Client: The target is a DUF370 domain-containing protein, with this sequence: MSRSRELISLGPESLVLRERIVAIVKPDTIPIQRLIRRYDGEGQLIDLTGGGKARAAVITDAGFIILSPLRPKTIAARFLEAGDGMEKEEEK

The starting nanobody is: EVQLVESGGGLVQAGGSLRLSCVASGITLGDYASAWYRQPPGNERDWVATINPFATNYADSVKGRFTVSRDNAKNTLYLQMNSLEPEDTATYYCWDGRSKIWGQGTLVTVSS

This is the structural model for those sequences.
């Protein structure tokens, strides 16, 4: 079994180390939006939506937050499947 | 113990350049955000630049003049400052996004 660092896709051509993820949340609530604005103001927000609709905010222990066009459930499924190298493309 | 030590500050004339260094111990910088901040005399600390595994980001006031970089083999964060202006006079601080700690600061004075 490989002990290599596991990567999770958060959108097209966007990978993050599984071990850096602390929480996967919807960005809609006031507390999360306040956190996002704070991180953005100091260059600590990574926007993978290209300025479009963010469906998830991925909170990391690495000092940045990632906005993803993927839904939290999709990211969670990939988080649980990390390590086998196959990803399911699930569209809703 | 996580420790960040800045160096490279000094007195420089407007239009000049300086390179700041921040050596980290007790933490490996490469997977985390690292940032530079500065505190002008008598003012609050302002964000300058951030580097993380995905990108670099800069405050508008320094874009095109400052470059943040990291040397993972030396566990060192750098700030290359070109075309310095008197408004860049400040104490510059290194910040680590995992530990949330600050270095001691290094003073940059830009004379006209």
């Amino acid at each position: 079994m490989s002990r290599s660092r596991e990567l999770i896709s958060l959108g097209p051509e966007s990978l993050v180390l599984r071990e850096r993820i602390v929480a996967i949340v919807k960005p809609d609530t006031i507390p999360i939006q306040r956190l996002i604005r704070r991180y953005d103001g100091e260059g600590q927000l990574i926007d993978l939506t290209g300025g479009g609709k963010a469906r998830a905010a991925v909170i990391t222990d690495a000092g940045f937050i990632i906005l993803s066009p993927l839904r939290p459930k999709t990211i969670a499924a990939r988080f649980l499947e990390a390590g086998d190298g196959m990803e399911k493309e699930e569209e809703k | 113990e996580v420790q960040l030590v800045e160096s490279g500050g000094g007195l420089v004339q407007a239009g000049g350049s300086l390179r700041l260094s921040c050596v980290a111990s007790g933490i490996t910088l490469g997977d985390y955000a690292s940032a530079w901040y500065r505190q002008p005399p008598g003012n609050e600390r302002d964000w300058v630049a951030t580097i993380n595994p995905f990108a670099t980001n800069y405050a508008d006031s320094v874009k095109g003049r400052f470059t943040v970089s990291r040397d993972n083999a030396k566990n060192t964060l750098y700030l290359q400052m070109n075309s310095l202006e008197p408004e860049d006079t400040a104490t510059y601080y290194c910040w680590d996004g995992r530990s949330k700690i600050w270095g001691q600061g290094t003073l940059v004075t830009v004379s006209s």

Consultant: All the structures here are computed, and each change in binding is a model's prediction of interface quality rather than a measurement.

Client: Numbering each chain sequentially, what do D31E and F54L do to the nanobody?

Consultant: D31, in CDR1, only grazes the target's L17, R20, A62 and F64. F54, in CDR2, rests on a hydrophobic patch formed by the target's L15, I46, F64 and I66. Predicted affinity decreases. The variant has no reliable placement, and either mutation could be responsible.

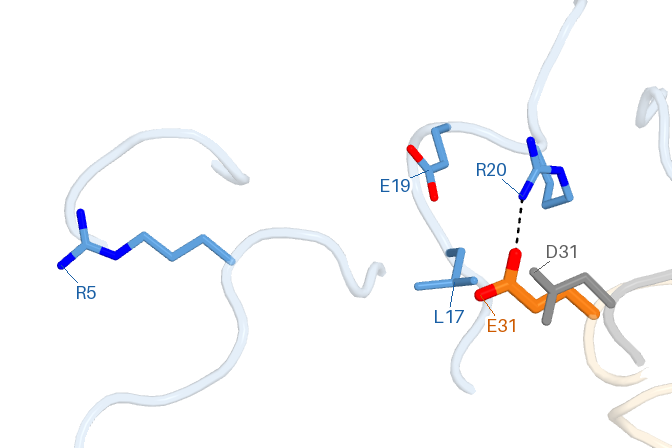
D31E near the target's R5, L17, E19 and R20, with the old side chain gray, the new one orange and target residues blue. Each close-up shows one of several predicted models, with close polar atoms joined by dashes; the text follows the consensus of the predictions, so the two can differ.

Client: What about F54P, at that same hydrophobic patch?

Consultant: It is predicted to weaken binding, and the pose is uncertain. Proline probably covers less of the patch than phenylalanine, and it also constrains the loop's backbone.

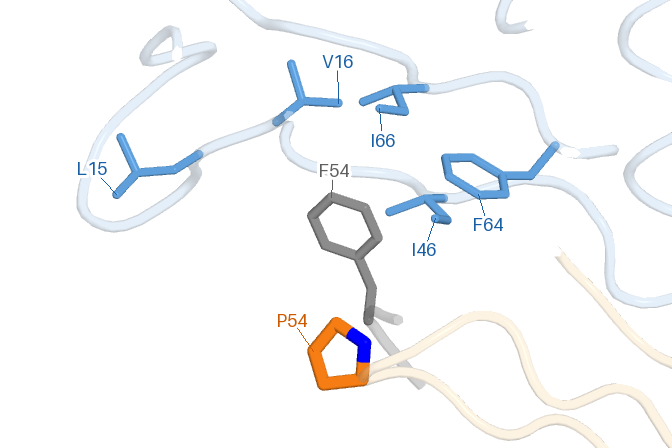
F54P overlaid on the earlier pose, with the target's L15, I46, F64 and I66.

Client: And D31E paired with G97Y?

Consultant: Like D31, the binder's G97, in CDR3, makes only glancing contact, in its case with the target's D61, A62 and G63. Predicted affinity increases, and this variant becomes the running best. E31 forms salt bridges with the target's R5 and R20 and lies against L17, though near the like-charged E19. Y97 settles against Q44 and G63, and the binder's Y32 gains a hydrogen bond to R20. The binder's N57 loses its bond to G43, and W95 leaves Q44. Both new side chains plausibly help by reaching farther, but their shares are unclear.

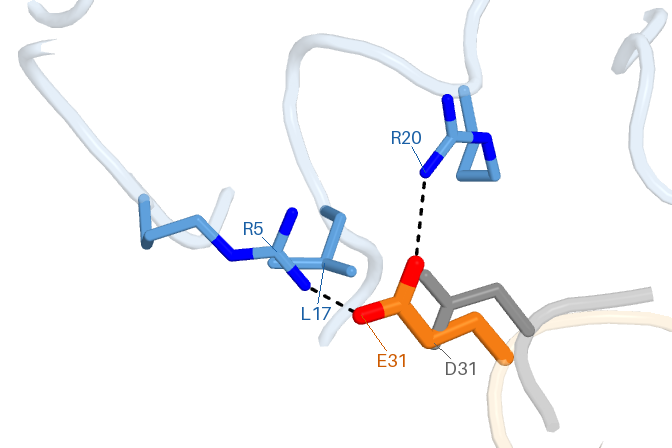
D31E with the target's R5, L17 and R20.

Client: How does F54I do on that background?

Consultant: F54 now spreads across the target's S14, L15, V16, I46, F64 and I66. Predicted affinity falls sharply, with no trustworthy pose. Isoleucine is also hydrophobic, so its smaller, branched shape may fit poorly in the loop as it stands.

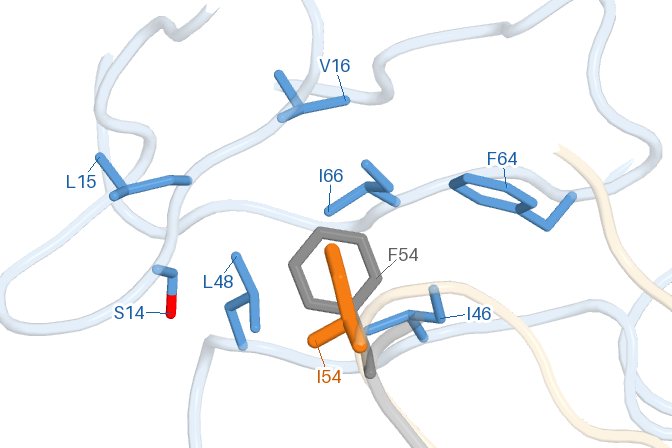
F54I with the target's S14, L15, V16, I46, F64 and I66.

Client: What happens with A33S and N57D?

Consultant: The binder's A33, in CDR1, makes a backbone-to-backbone hydrogen bond with the target's A62 and sits against G63. N57, in CDR2, touches G43. The pair is predicted to weaken binding greatly and leaves the placement unresolved. Added polarity at a close contact and a new negative charge are both possible causes.

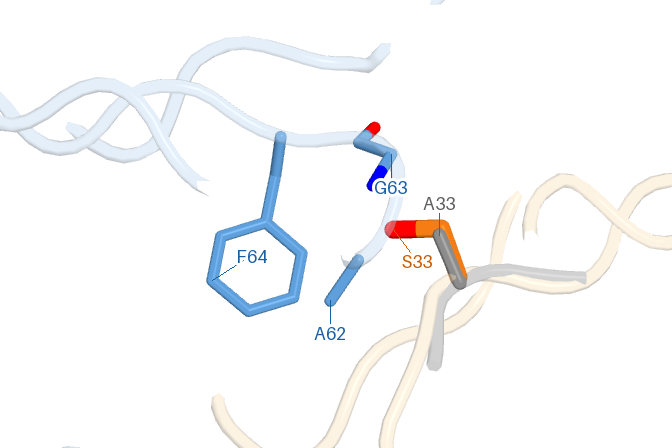
A33S superimposed on the earlier pose, beside the target's A62, G63 and F64.

Client: And Y32F with A33L?

Consultant: Y32 hydrogen-bonds to the target's R20 and leans on R20, D61 and A62, next to A33's backbone contact. Predicted affinity decreases, and no dependable pose emerges. Phenylalanine lacks the tyrosine hydroxyl, while leucine may crowd the target's loop around G63.

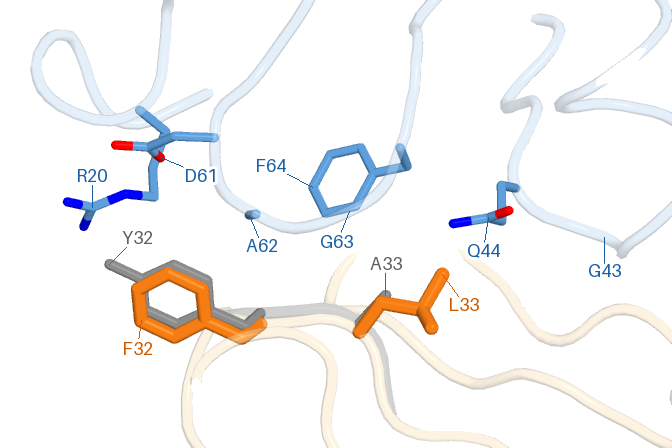
Y32F and A33L with the target's R20, D61, A62, G63 and F64.

Client: What does N52R do?

Consultant: N52, in CDR2, lies against the target's I46 and F64. The mutation is predicted to weaken binding substantially. The model cannot place this variant with confidence, but a long, charged side chain seems ill suited to those hydrophobic neighbors.

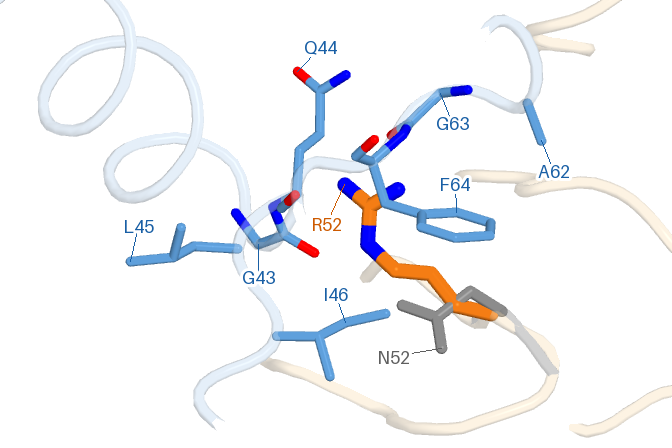
N52R laid onto the earlier pose, with the target's G43, I46 and F64.

Client: Suppose N52T and F54I come together, both facing the I46 and F64 patch?

Consultant: Predicted affinity increases greatly, making this the running best. T52 keeps the contacts with I46 and F64, while I54 covers just I46 and I66. The binder's A55 now reaches I46, and N57 hydrogen-bonds to the backbone of the target's G43 and L45. Since F54I alone lowers predicted affinity, its effect depends on position 52. Threonine may let the loop seat differently, though no variant tests N52T by itself.

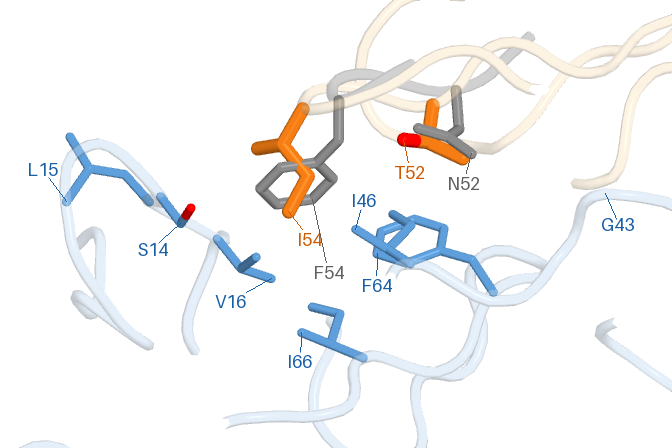
N52T and F54I with the target's L15, G43, I46, F64 and I66.

Client: From there, what about E31L and N57H?

Consultant: E31 holds the salt bridges to the target's R5 and R20, and N57 has those backbone bonds to G43 and L45. There is a large decrease in predicted affinity, with no settled pose. Leucine cannot form salt bridges, and histidine may not reproduce asparagine's bonding geometry, so either could matter.

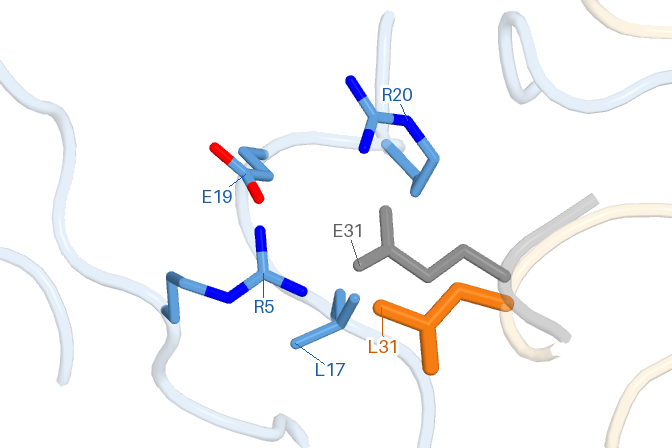
E31L overlaid on the earlier pose, near the target's R5, L17, E19 and R20.

Client: And T52D, where threonine touches the target's I46 and F64?

Consultant: Predicted affinity drops steeply, and the binder's position becomes uncertain. Aspartate is close to threonine in size, which points to the cost of putting a charge against a hydrophobic surface.

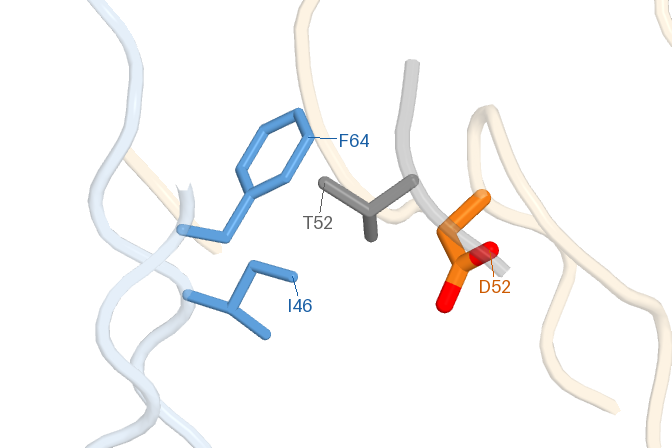
T52D beside the target's I46 and F64.

Client: How do Y32L and T52I fare?

Consultant: Y32 still bonds to the target's R20 and contacts D61 and A62, while T52 meets I46 and F64. Together the mutations are predicted to weaken binding severely, and the model finds no convincing arrangement. Isoleucine suits the patch chemically but may be too large, and the loss of the tyrosine could account for the result anyway.

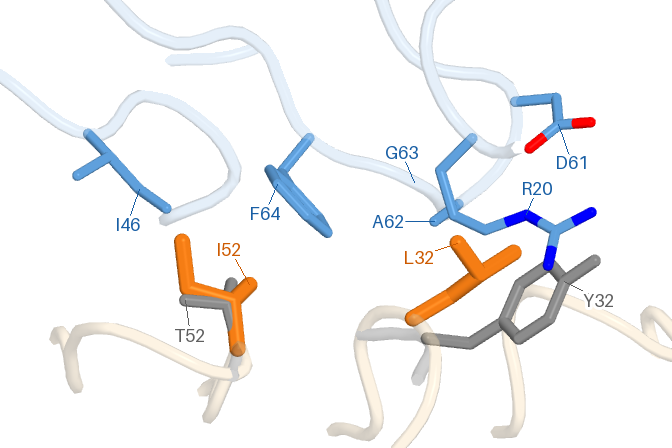
Y32L and T52I superimposed on the earlier pose, with the target's R20, I46, D61, A62 and F64.

Client: What if Y32L is the only mutation, changing just that contact with R20, D61 and A62?

Consultant: Predicted affinity again decreases sharply, without a reliable pose. Leucine offers neither the flat ring nor the hydroxyl, which probably both help against the target's R20. This mutation is enough to explain the previous variant, so that one says little about T52I.

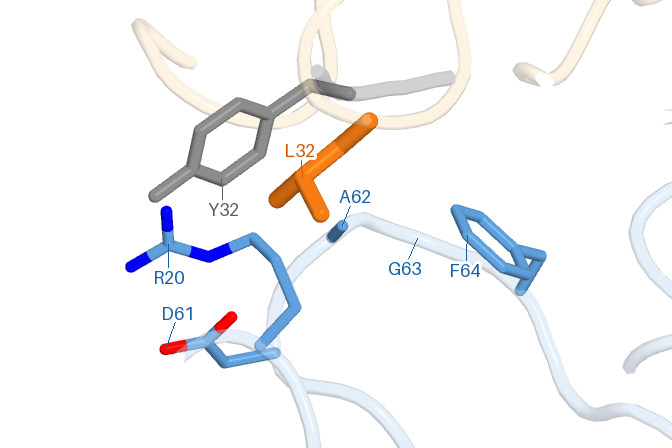
Y32L laid onto the earlier pose, beside the target's R20, D61 and A62.

Client: What about restoring two starting residues with I54F and Y97G?

Consultant: I54 touches the target's I46 and I66, and Y97 lies against Q44 and G63, now with a hydrogen bond to Q44. Predicted affinity decreases. F54 regains L15 and F64, and the binder's R98 forms a salt bridge with D61. However, G97 only brushes the target, Y32 loses its bond to R20, and A55 leaves I46. The gains apparently do not offset the losses, though the two mutations cannot be weighed separately.

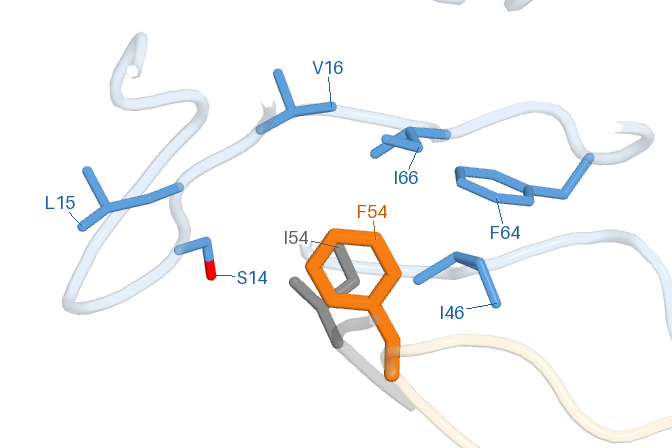
I54F with the target's L15, I46, F64 and I66.

Client: And T52V with N57Q?

Consultant: T52 rests on the target's I46 and F64, and N57 bonds to the backbone at G43 and L45. These conservative changes are predicted to weaken binding greatly, and the pose is left in doubt. Valine keeps threonine's shape but lacks its hydroxyl, and glutamine carries the amide one carbon farther out. Either might upset a precise fit.

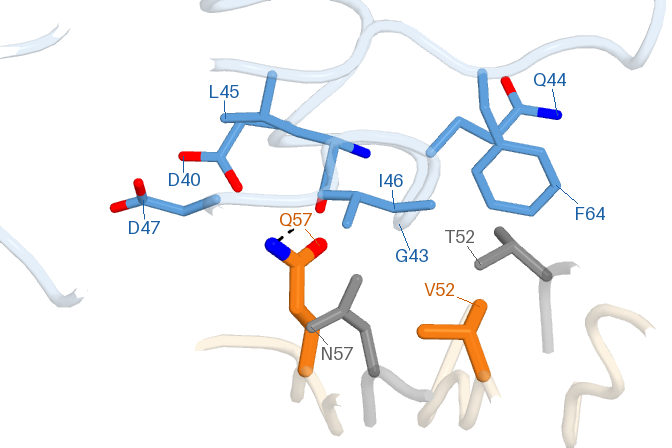
T52V and N57Q with the target's G43, L45, I46 and F64.

Client: What does A33S do alone, at the backbone contact with the target's A62 and G63?

Consultant: It brings a large fall in predicted affinity. Yet S33 keeps alanine's contacts and adds hydrogen bonds to the backbone of A62 and G63, so the contacts do not explain the result. Burying a hydroxyl there may cost more than the new bonds repay.

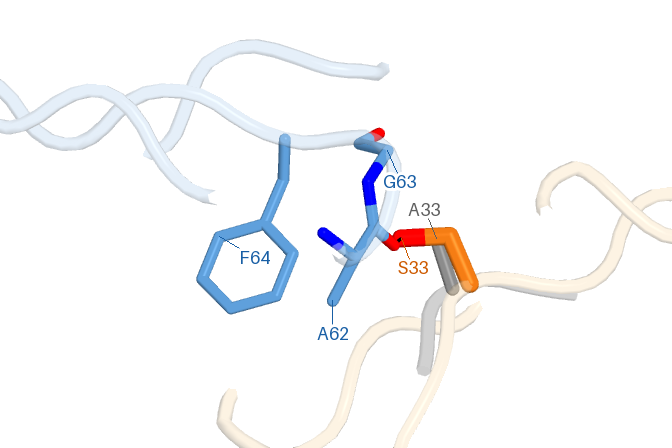
A33S against the target's A62, G63 and F64.

Client: And E31A?

Consultant: E31 pairs with the target's R5 and R20 and touches L17, with E19 nearby. Alanine is predicted to weaken binding considerably, and no clear pose remains. As the only change, it suggests that glutamate's interactions outweigh any repulsion from E19.

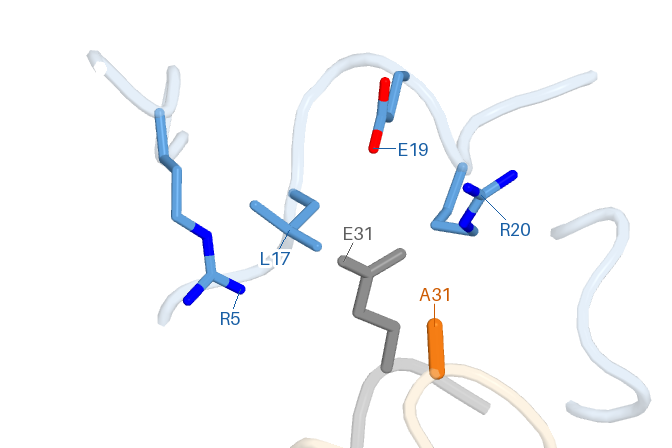
E31A with the target's R5, L17, E19 and R20.

Client: What about S34D?

Consultant: S34, in CDR1, has no consistent contact with the target. Predicted affinity increases, and the variant becomes the running best. D34 makes no lasting contact either, so the interface offers no explanation. An indirect effect on the binder's neighboring loop residues is possible.

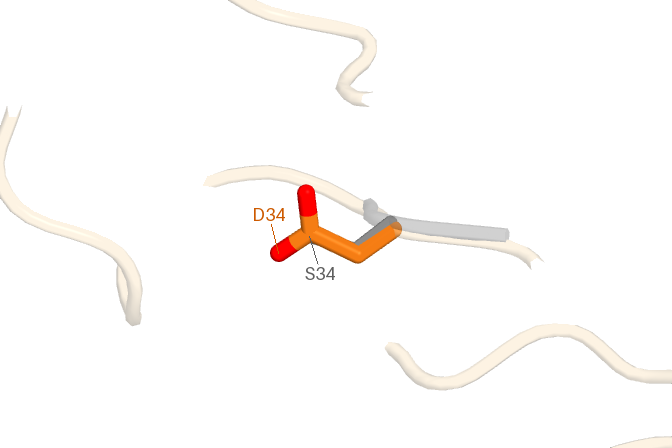
S34D, with no target residue close enough to be drawn.

Client: With D34 in place, how do Y32W and A33D do?

Consultant: Y32 engages the target's R20, D61 and A62, and A33 sits close against A62 and G63. Predicted affinity decreases greatly, and the placement is unreliable. Tryptophan is bulkier and lacks the hydroxyl, while aspartate brings a charge to a spot where even serine is disfavored.

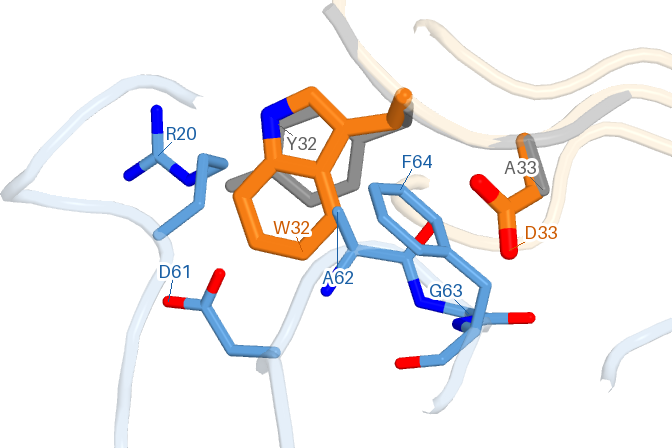
Y32W and A33D overlaid on the earlier pose, with the target's R20, D61, A62 and G63.

Client: And E31D with T52Y?

Consultant: E31 reaches the target's R5 and R20, and T52 fits against I46 and F64. The combination is predicted to weaken binding by a wide margin, with no credible pose. Aspartate keeps the charge but may fall short of the arginines, and tyrosine may overfill the space at 52.

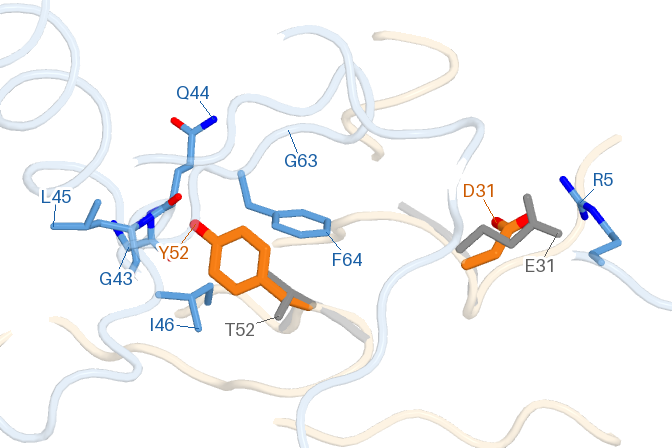
E31D and T52Y laid onto the earlier pose, with the target's R5, G43, I46 and F64.

Client: Which design is best overall?

Consultant: The one carrying D31E, S34D, N52T, F54I and G97Y. Its predicted affinity is far higher than the starting design's, and its interface is modelled with confidence. Its sequence is: EVQLVESGGGLVQAGGSLRLSCVASGITLGEYADAWYRQPPGNERDWVATITPIATNYADSVKGRFTVSRDNAKNTLYLQMNSLEPEDTATYYCWDYRSKIWGQGTLVTVSS

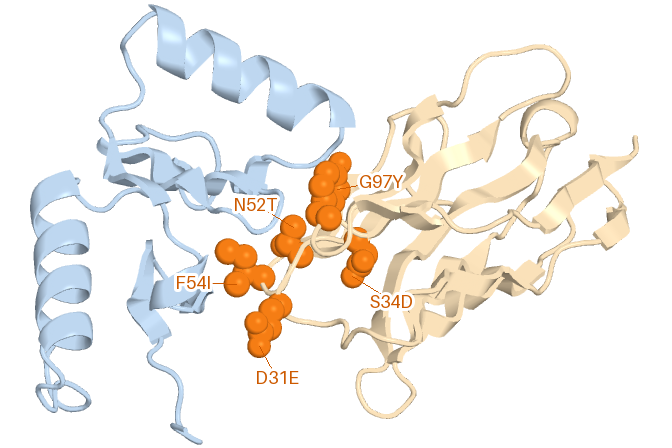
The whole final complex, with the target pale blue, the binder pale orange and the side chains that differ from the start as orange spheres.

Client: So what does this target want from a binder?

Consultant: In CDR1, the predictions favor glutamate at 31 to reach the target's R5 and R20, tyrosine at 32 against R20, and a small, nonpolar alanine at 33 against A62 and G63. Aspartate at 34 is also favored, for unclear reasons.

In CDR2, they favor threonine at 52 together with isoleucine at 54 on the hydrophobic patch of I46, F64 and I66, supported by P53 and A55. N57 bonds to the target's backbone at G43 and L45, and Y97 in CDR3 engages Q44, though neither position is tested alone. The binder's Y37, W47 and T50 hydrogen-bond to the target's E42 and are never varied.

The predictions argue against removing the acid at 31, putting leucine at 32, adding polarity at 33, placing a charge at 52, or using isoleucine at 54 while 52 is still asparagine. Added bulk at 33 or 52 also looks risky, although that evidence comes mostly from paired mutations.